Side-chain changes in a minibinder for a DUF5615 protein

The target is a DUF5615 domain-containing protein from Phycisphaerae, possibly a single domain of it: MKLMANENIPRLLVARLRERGHDVRWLREEMSGIGDPQVLDVARAEGRVLLTSDKDFGELAFRHGLPATCGIVLCRLGSRSQSEFAERVLPVLEADESRWIGHFSIIGPRRVRVVPLPGIKTDA

The starting design is a 65-residue minibinder: SIMREIYYLMYQVAIKLEEKGENEEDEEKFDFLARRARSAAKSNASDEALEKLKEEIKKFLNQLQ

Predicted starting complex, target first:
């Protein structure tokens, strides 16, 4: 799947996603310091699901109406080690790669919650 | 639109549930409301039905204080 990892996504998760053949663009490597609206715009323009731990992306998408039709995955895992973070997130992402497009999704320690984003292509 | 407001309320509920920690009754309520929102979108539910669903989600969100 095509992903954009925000700056604070653990290096181990990015590495494991790439090892499994996913196309991961990591902001820490390329676009350090750009603002959240710009991150979302780049992810949308490139057809990437945004992987982040910053809940402010939800406010941008839902309240401010920024187009995020490619999907946003918010990881809410607290202060887990990089290994524990990757062990939780990697299987969840891969179980159904099509699940994330057009949705704001929250990966908690034990649950995944999924909410449609505004402006889903087939909104009927 | 009313559906956009419903999605935003569901997002706020989802965030609050992650902040509060695990509660089986709250998780069942969230899943129930999420299924109703998906069904309402698919079936082109009436504005009256959508407003009722929106008020139920608001009530749930307020209870999660």
């Amino acid at each position: 799947m095509k992903l954009m990892a925000n700056e604070n996504i653990p290096r181990l998760l990015v590495a494991r996603l790439r090892e499994r053949g996913h196309d991961v663009r990591w902001l820490r490597e390329e676009m350090s310091g750009i603002g959240d609206p710009q991150v979302l715009d780049v992810a949308r323009a490139e057809g990437r699901v945004l992987l982040t731990s910053d809940k402010d992306f939800g406010e941008l998408a839902f309240r401010h109406g920024l187009p995020a039709t490619c999907g946003i995955v918010l990881c809410r895992l607290g202060s887990r080690s990089q290994s524990e973070f990757a062990e939780r997130v990697l299987p969840v992402l891969e179980a159904d790669e099509s699940r994330w497009i057009g949705h704001f999704s929250i990966i908690g320690p034990r649950r995944v919650r999924v909410v449609p984003l505004p402006g889903i292509k087939t909104d009927a | 639109s009313i559906m956009r407001e419903i999605y935003y309320l569901m997002y706020q509920v989802a965030i609050k549930l992650e902040e509060k920690g695990e509660n089986e009754e709250d998780e069942e309520k969230f899943d129930f409301l999420a299924r109703r929102a998906r069904s309402a979108a698919k079936s082109n539910a009436s504005d009256e039905a959508l407003e009722k669903l929106k008020e139920e989600i608001k009530k749930f969100l307020n209870q999660l204080q």

The target's site combines a helical stretch (Lys55, Gly58, Glu59, Phe62, Arg63), a largely hydrophobic strand surface (Leu74, Phe104, Ile106, Val115, Pro116) and a basic flank (Arg76, Arg110, Arg111, Arg113). The binder lays its first helix across this site, while its loop and second helix meet the arginines. Binder residues discussed here are all numbered below 50, and target residues above.

All structures and outcomes are computational predictions about the interface, not measurements. Each mutant is built on and compared with the incumbent, the best design so far, which is initially the starting sequence.

Valine in place of Tyr8, with isoleucine in place of Ala41, produces much weaker predicted binding. On the first helix, Tyr8 rests against the target's Glu59, Phe62 and Arg63 and hydrogen bonds to Glu59. Valine keeps those neighbours but cannot make the bond, and the binder's Tyr11 loses its bond to Glu59 too. Ile41, on the second helix, gains a contact with Gly119 that evidently does not compensate.

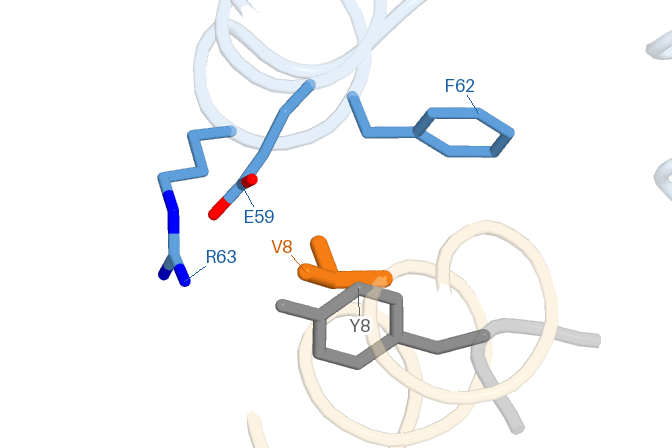
Valine (orange) in place of the binder's Tyr8 (gray), with the target's Glu59, Phe62 and Arg63 in blue. These views use one predicted model apiece and draw its polar contacts as dashes; some don't hold up in repeat predictions, and the text doesn't count them.

With leucine in place of both Glu19 and Phe30, predicted affinity is roughly preserved, and the incumbent stays. Leu19 gives up a salt bridge to the target's Lys55 and only grazes Arg76. On the second helix, Leu30 leans on Arg113 as phenylalanine does. Neither the bridge nor the ring seems essential.

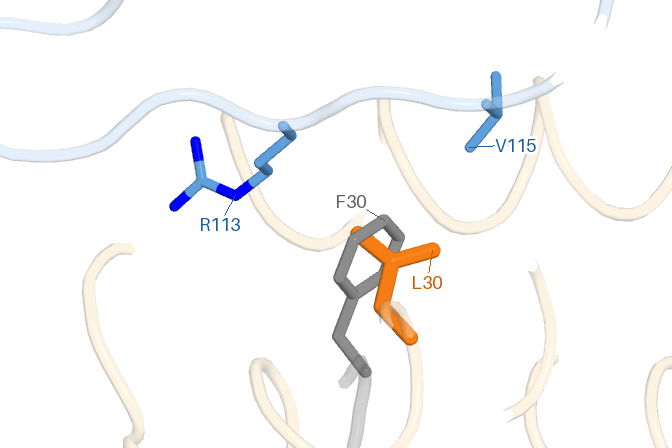
Leucine in place of Phe30, beside the target's Arg113 and Val115.

Next comes phenylalanine in place of both Tyr8 and Leu17. The predicted call is sharply reduced binding. Phe8 still meets the target's Phe62 and Arg63 but, lacking a hydroxyl, lets go of Glu59. Phe17 lies against Arg113 as leucine does. The missing hydrogen bond is the natural suspect, though the ring at 17 may share the blame.

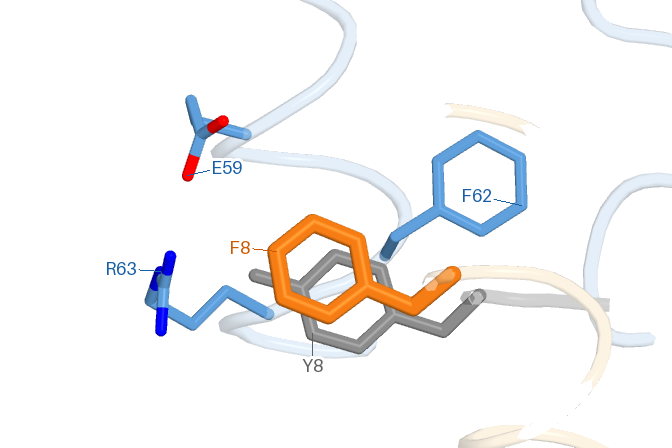
Phenylalanine in place of Tyr8, near the target's Glu59, Phe62 and Arg63.

After threonine in place of Arg4 and isoleucine in place of Tyr7, the modelled interface is plausibly far less stable. Thr4 still touches the target's Pro118 but loses arginine's hydrogen bond to the Phe62 backbone. Ile7 keeps Phe62 and Pro116 and adds Leu117 and Pro118, while Tyr11 loses its bond to Glu59. Touching more residues need not mean fitting better.

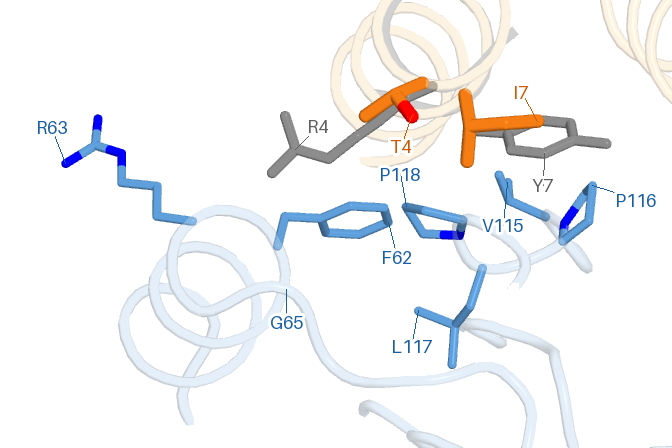
Threonine in place of Arg4 and isoleucine in place of Tyr7, near the target's Phe62 and Pro116 to Pro118.

Isoleucine in place of Ala14, with arginine in place of Glu27, gives weaker predicted binding. Ala14 touches only the target's Arg113, whereas isoleucine also reaches Phe104, Ile106 and Val115. Glu27, on the second helix, forms salt bridges with Arg111 and Arg113, and arginine replaces these with a positive charge close to Arg111. Repulsion is a likely cost, and crowding at 14 could be another.

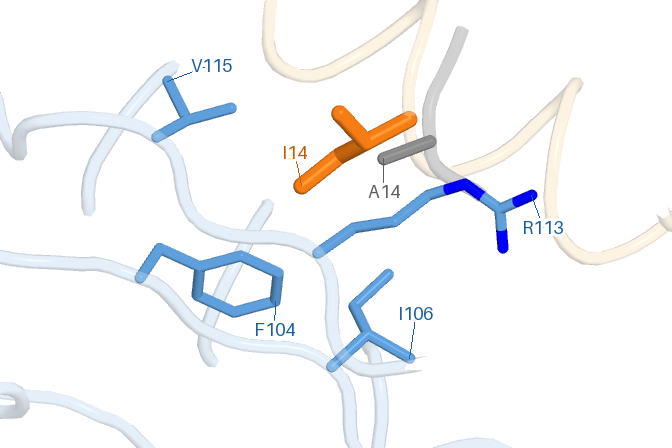
Isoleucine in place of Ala14, among the target's Phe104, Ile106, Arg113 and Val115.

With isoleucine in place of Tyr7 and glutamine in place of Ala41, computed affinity slips. Ile7 holds the target's Phe62 but trades Pro116 for Pro118, and Gln41 merely brushes the nearby loop. The bond from Tyr11 to Glu59 and the bridge from Glu19 to Lys55 disappear. Both mutants carrying Ile7 fall behind, suggesting that a flat ring suits this spot better than a branched chain.

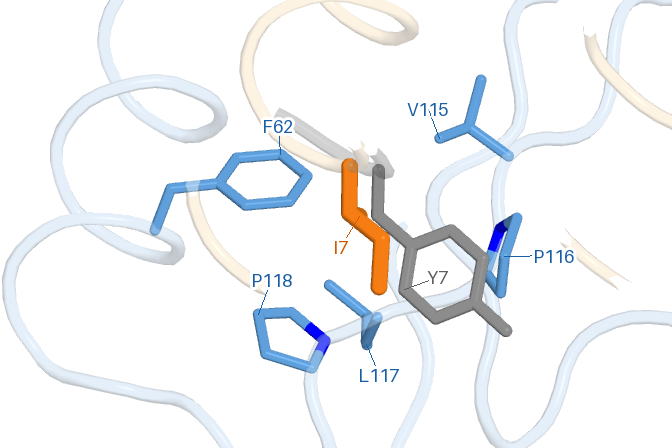
Isoleucine in place of Tyr7, near the target's Phe62, Pro116 and Pro118.

For lysine in place of Arg4 and alanine in place of Phe30, the prediction is essentially no change in binding, so the incumbent stands. Lys4 retains the target's Pro118 without bonding to the Phe62 backbone, and Ala30 has no lasting contact. Both lost interactions look dispensable, which makes that backbone bond a poor explanation for the Thr4 mutant's large drop.

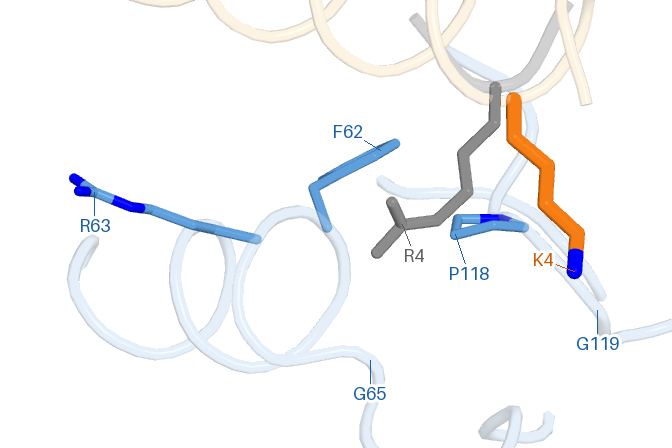
Lysine in place of Arg4, near the target's Phe62 and Pro118.

After methionine in place of Ile15 and asparagine in place of Glu27, the predicted interface is plausibly more stable, and this mutant becomes the incumbent. Met15 keeps the target's Lys55 and Ile106 and also reaches Leu74, as a longer, flexible hydrophobic chain can. Asn27 stays against Arg111 and exchanges its salt bridges for a hydrogen bond to Arg113. The gain comes even though Tyr11 and Glu19 lose their polar links to Lys55 and Arg4 loses its backbone bond. Deeper packing may be responsible, but the two mutations cannot be separated.

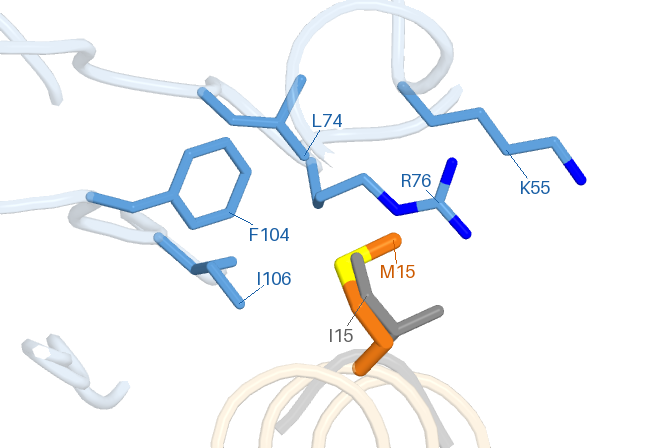
Methionine in place of Ile15, with the target's Lys55, Leu74 and Ile106.

Tryptophan in place of Tyr11, with phenylalanine in place of Leu17, yields far weaker predicted binding. In the incumbent, Tyr11 sits against the target's Gly58, Glu59, Phe62 and Phe104 and hydrogen bonds to both the side chain and backbone of Glu59. Tryptophan keeps the packing but not the bonds. Phe17 again rests on Arg113, which now pairs with the binder's Glu22 instead of Glu18. Tyrosine's hydroxyl probably matters, although Phe17 clouds this result too.

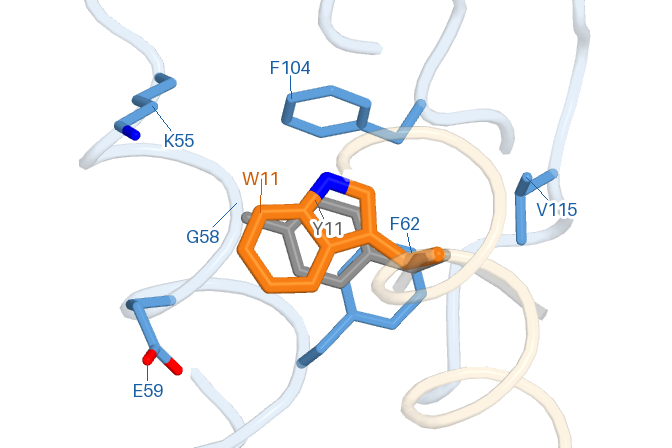
Tryptophan in place of Tyr11, among the target's Gly58, Glu59, Phe62 and Phe104.

With lysine in place of Tyr11 and arginine in place of Leu17, predicted affinity falls steeply. Lys11 forms a salt bridge with the target's Glu59 and touches Phe62 and Phe104, but leaves Gly58, and the binder's Tyr7 and Tyr8 each lose some packing. Arg17 brings positive charge alongside Arg113. A charge pair seems a poor substitute for a fitted ring, and repulsion may add to the loss.

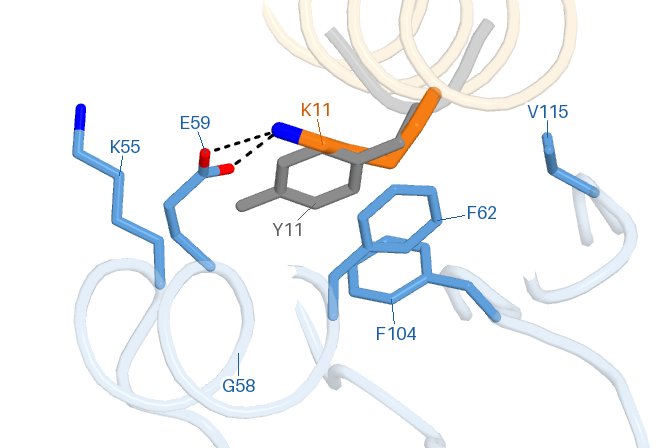
Lysine in place of Tyr11, near the target's Glu59, Phe62 and Phe104.

Now take glutamate in place of Tyr11 and arginine in place of Glu18. The predicted call is greatly reduced binding. No reliable bound arrangement emerges, so there are no new contacts to read. Glu18 ordinarily touches the target's Arg76 and Ile106 and bridges to Arg113. In the old arrangement, the mutations would set acid beside Glu59 and base beside Arg113, either of which could be disruptive.

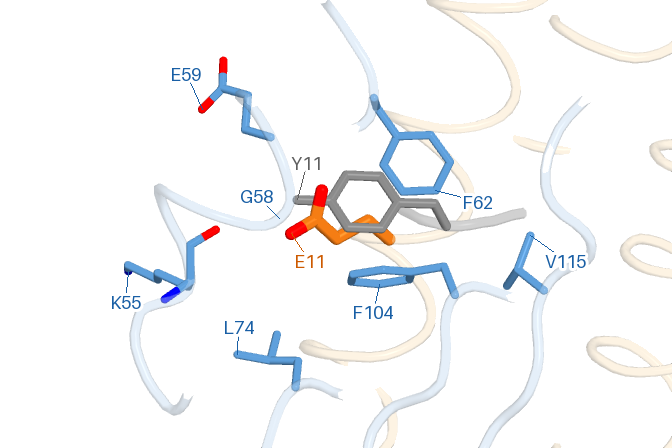
Glutamate in place of Tyr11, with the target's Glu59, Phe62 and Phe104.

After histidine in place of Arg4 and arginine in place of Ala14, the computed interface is plausibly much less stable. His4 hardly reaches the target's Pro118. Arg14 presses on Ile106, Val115 and the like-charged Arg113. Meanwhile Met15 loses Leu74 and Tyr11 loses a bond to Glu59, as might happen if a bulky residue were propping the helix away.

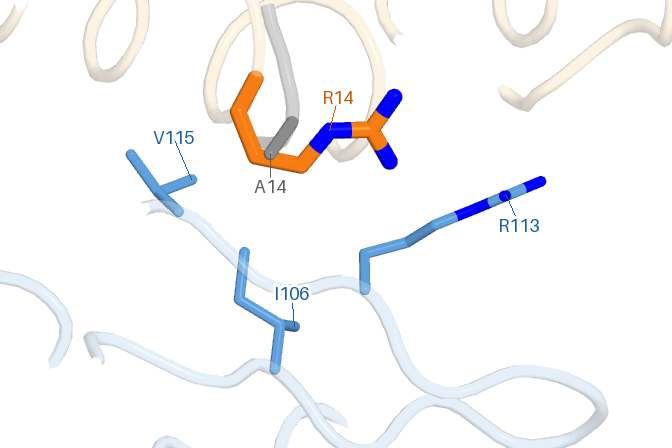
Arginine in place of Ala14, against the target's Ile106, Arg113 and Val115.

Tyrosine in place of Ser1, with aspartate in place of Tyr8, produces much weaker predicted binding. Position 1 makes no steady contact either way, so suspicion falls on Asp8. It gains a salt bridge to the target's Arg63 but gives up the ring's packing and the hydrogen bond to Glu59, and Arg4 comes off Pro118. Valine, phenylalanine and aspartate all forfeit that bond, and each appears in a large predicted loss.

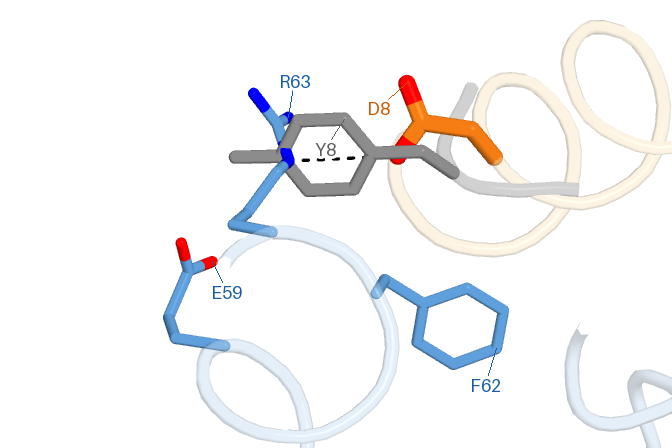
Aspartate in place of Tyr8, near the target's Glu59, Phe62 and Arg63.

With phenylalanine in place of Ala14 and tryptophan in place of Glu18, modelled affinity drops heavily. Phe14 spreads over the target's Phe104, Ile106 and Arg113 to Val115. Trp18 reaches Gly108 and gains a backbone hydrogen bond with Arg111 but sacrifices the bridge to Arg113. The whole binder shifts, pulling Tyr7 off Phe62 and Pro116 and Arg4 off Pro118. Added bulk here appears to unseat the other end of the helix.

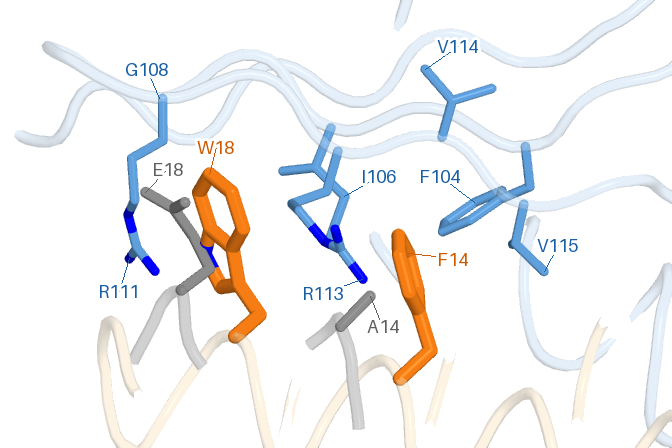
Phenylalanine in place of Ala14 and tryptophan in place of Glu18, near the target's Phe104, Ile106, Arg111 and Arg113.

For tryptophan in place of Tyr7 and tyrosine in place of Phe30, the predicted call is enhanced binding, and the mutant takes over as incumbent. Trp7 keeps the target's Pro116 and moves from Phe62 to Val115, which the binder's Met10 no longer touches. Tyr30 rests on Arg113 as before. The broader ring may cover the valine and proline better, though Tyr30 could contribute.

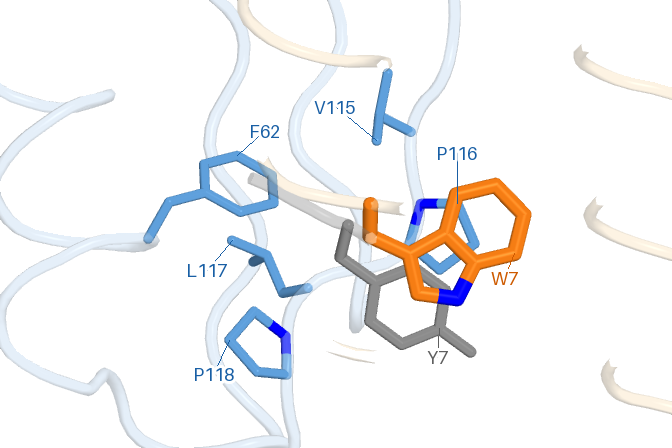
Tryptophan in place of Tyr7, near the target's Phe62, Val115 and Pro116.

After tyrosine in place of Trp7 and isoleucine in place of Ser39, the predicted interface is plausibly less stable. The restored tyrosine touches the target's Pro116 but not Val115, and position 39 has no regular target contact with either side chain. Since Tyr30 is still present, this supports tryptophan as the useful mutation, unless Ile39 acts indirectly through the binder's fold.

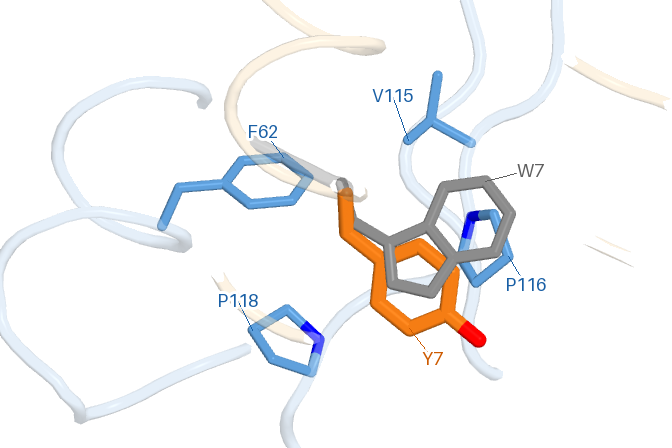
Tyrosine in place of Trp7, near the target's Val115 and Pro116.

The best design overall carries Trp7, Met15, Asn27 and Tyr30. Its interface is modelled with confidence, and its predicted binding is far better than that of the start. Its sequence is: SIMREIWYLMYQVAMKLEEKGENEEDNEKYDFLARRARSAAKSNASDEALEKLKEEIKKFLNQLQ

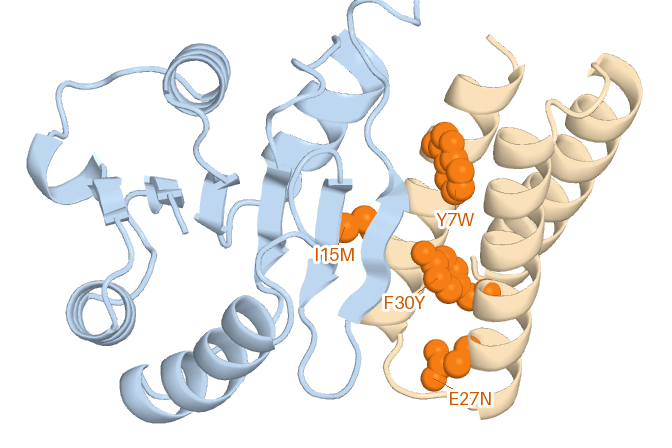
The final complex, with the target pale blue, the binder pale orange and the side chains that differ from the start as orange spheres.

The predictions favor an interface carried by the binder's first helix. Positions 8 and 11 want tyrosine, whose ring can lie against the target's Phe62 while its hydroxyl bonds to Glu59. Position 7 favors tryptophan over Val115 and Pro116, and position 15 suits methionine reaching toward Leu74 and Ile106. Position 14 is best left small, since every larger residue tried there belongs to a weaker mutant.

Facing the target's arginines, the models favor acidic or neutral partners: Glu18 and Asn27 for Arg113, Glu22 for Arg110 and Asp31 for Arg111. Positions 19 and 30 look tolerant, and position 4 accepts lysine. Because the mutations come in pairs, these preferences are inferences, but they argue against positive charge at 14, 17, 18 or 27, isoleucine at 7, large rings at 14, 17 and 18, and trading either central tyrosine for a salt bridge.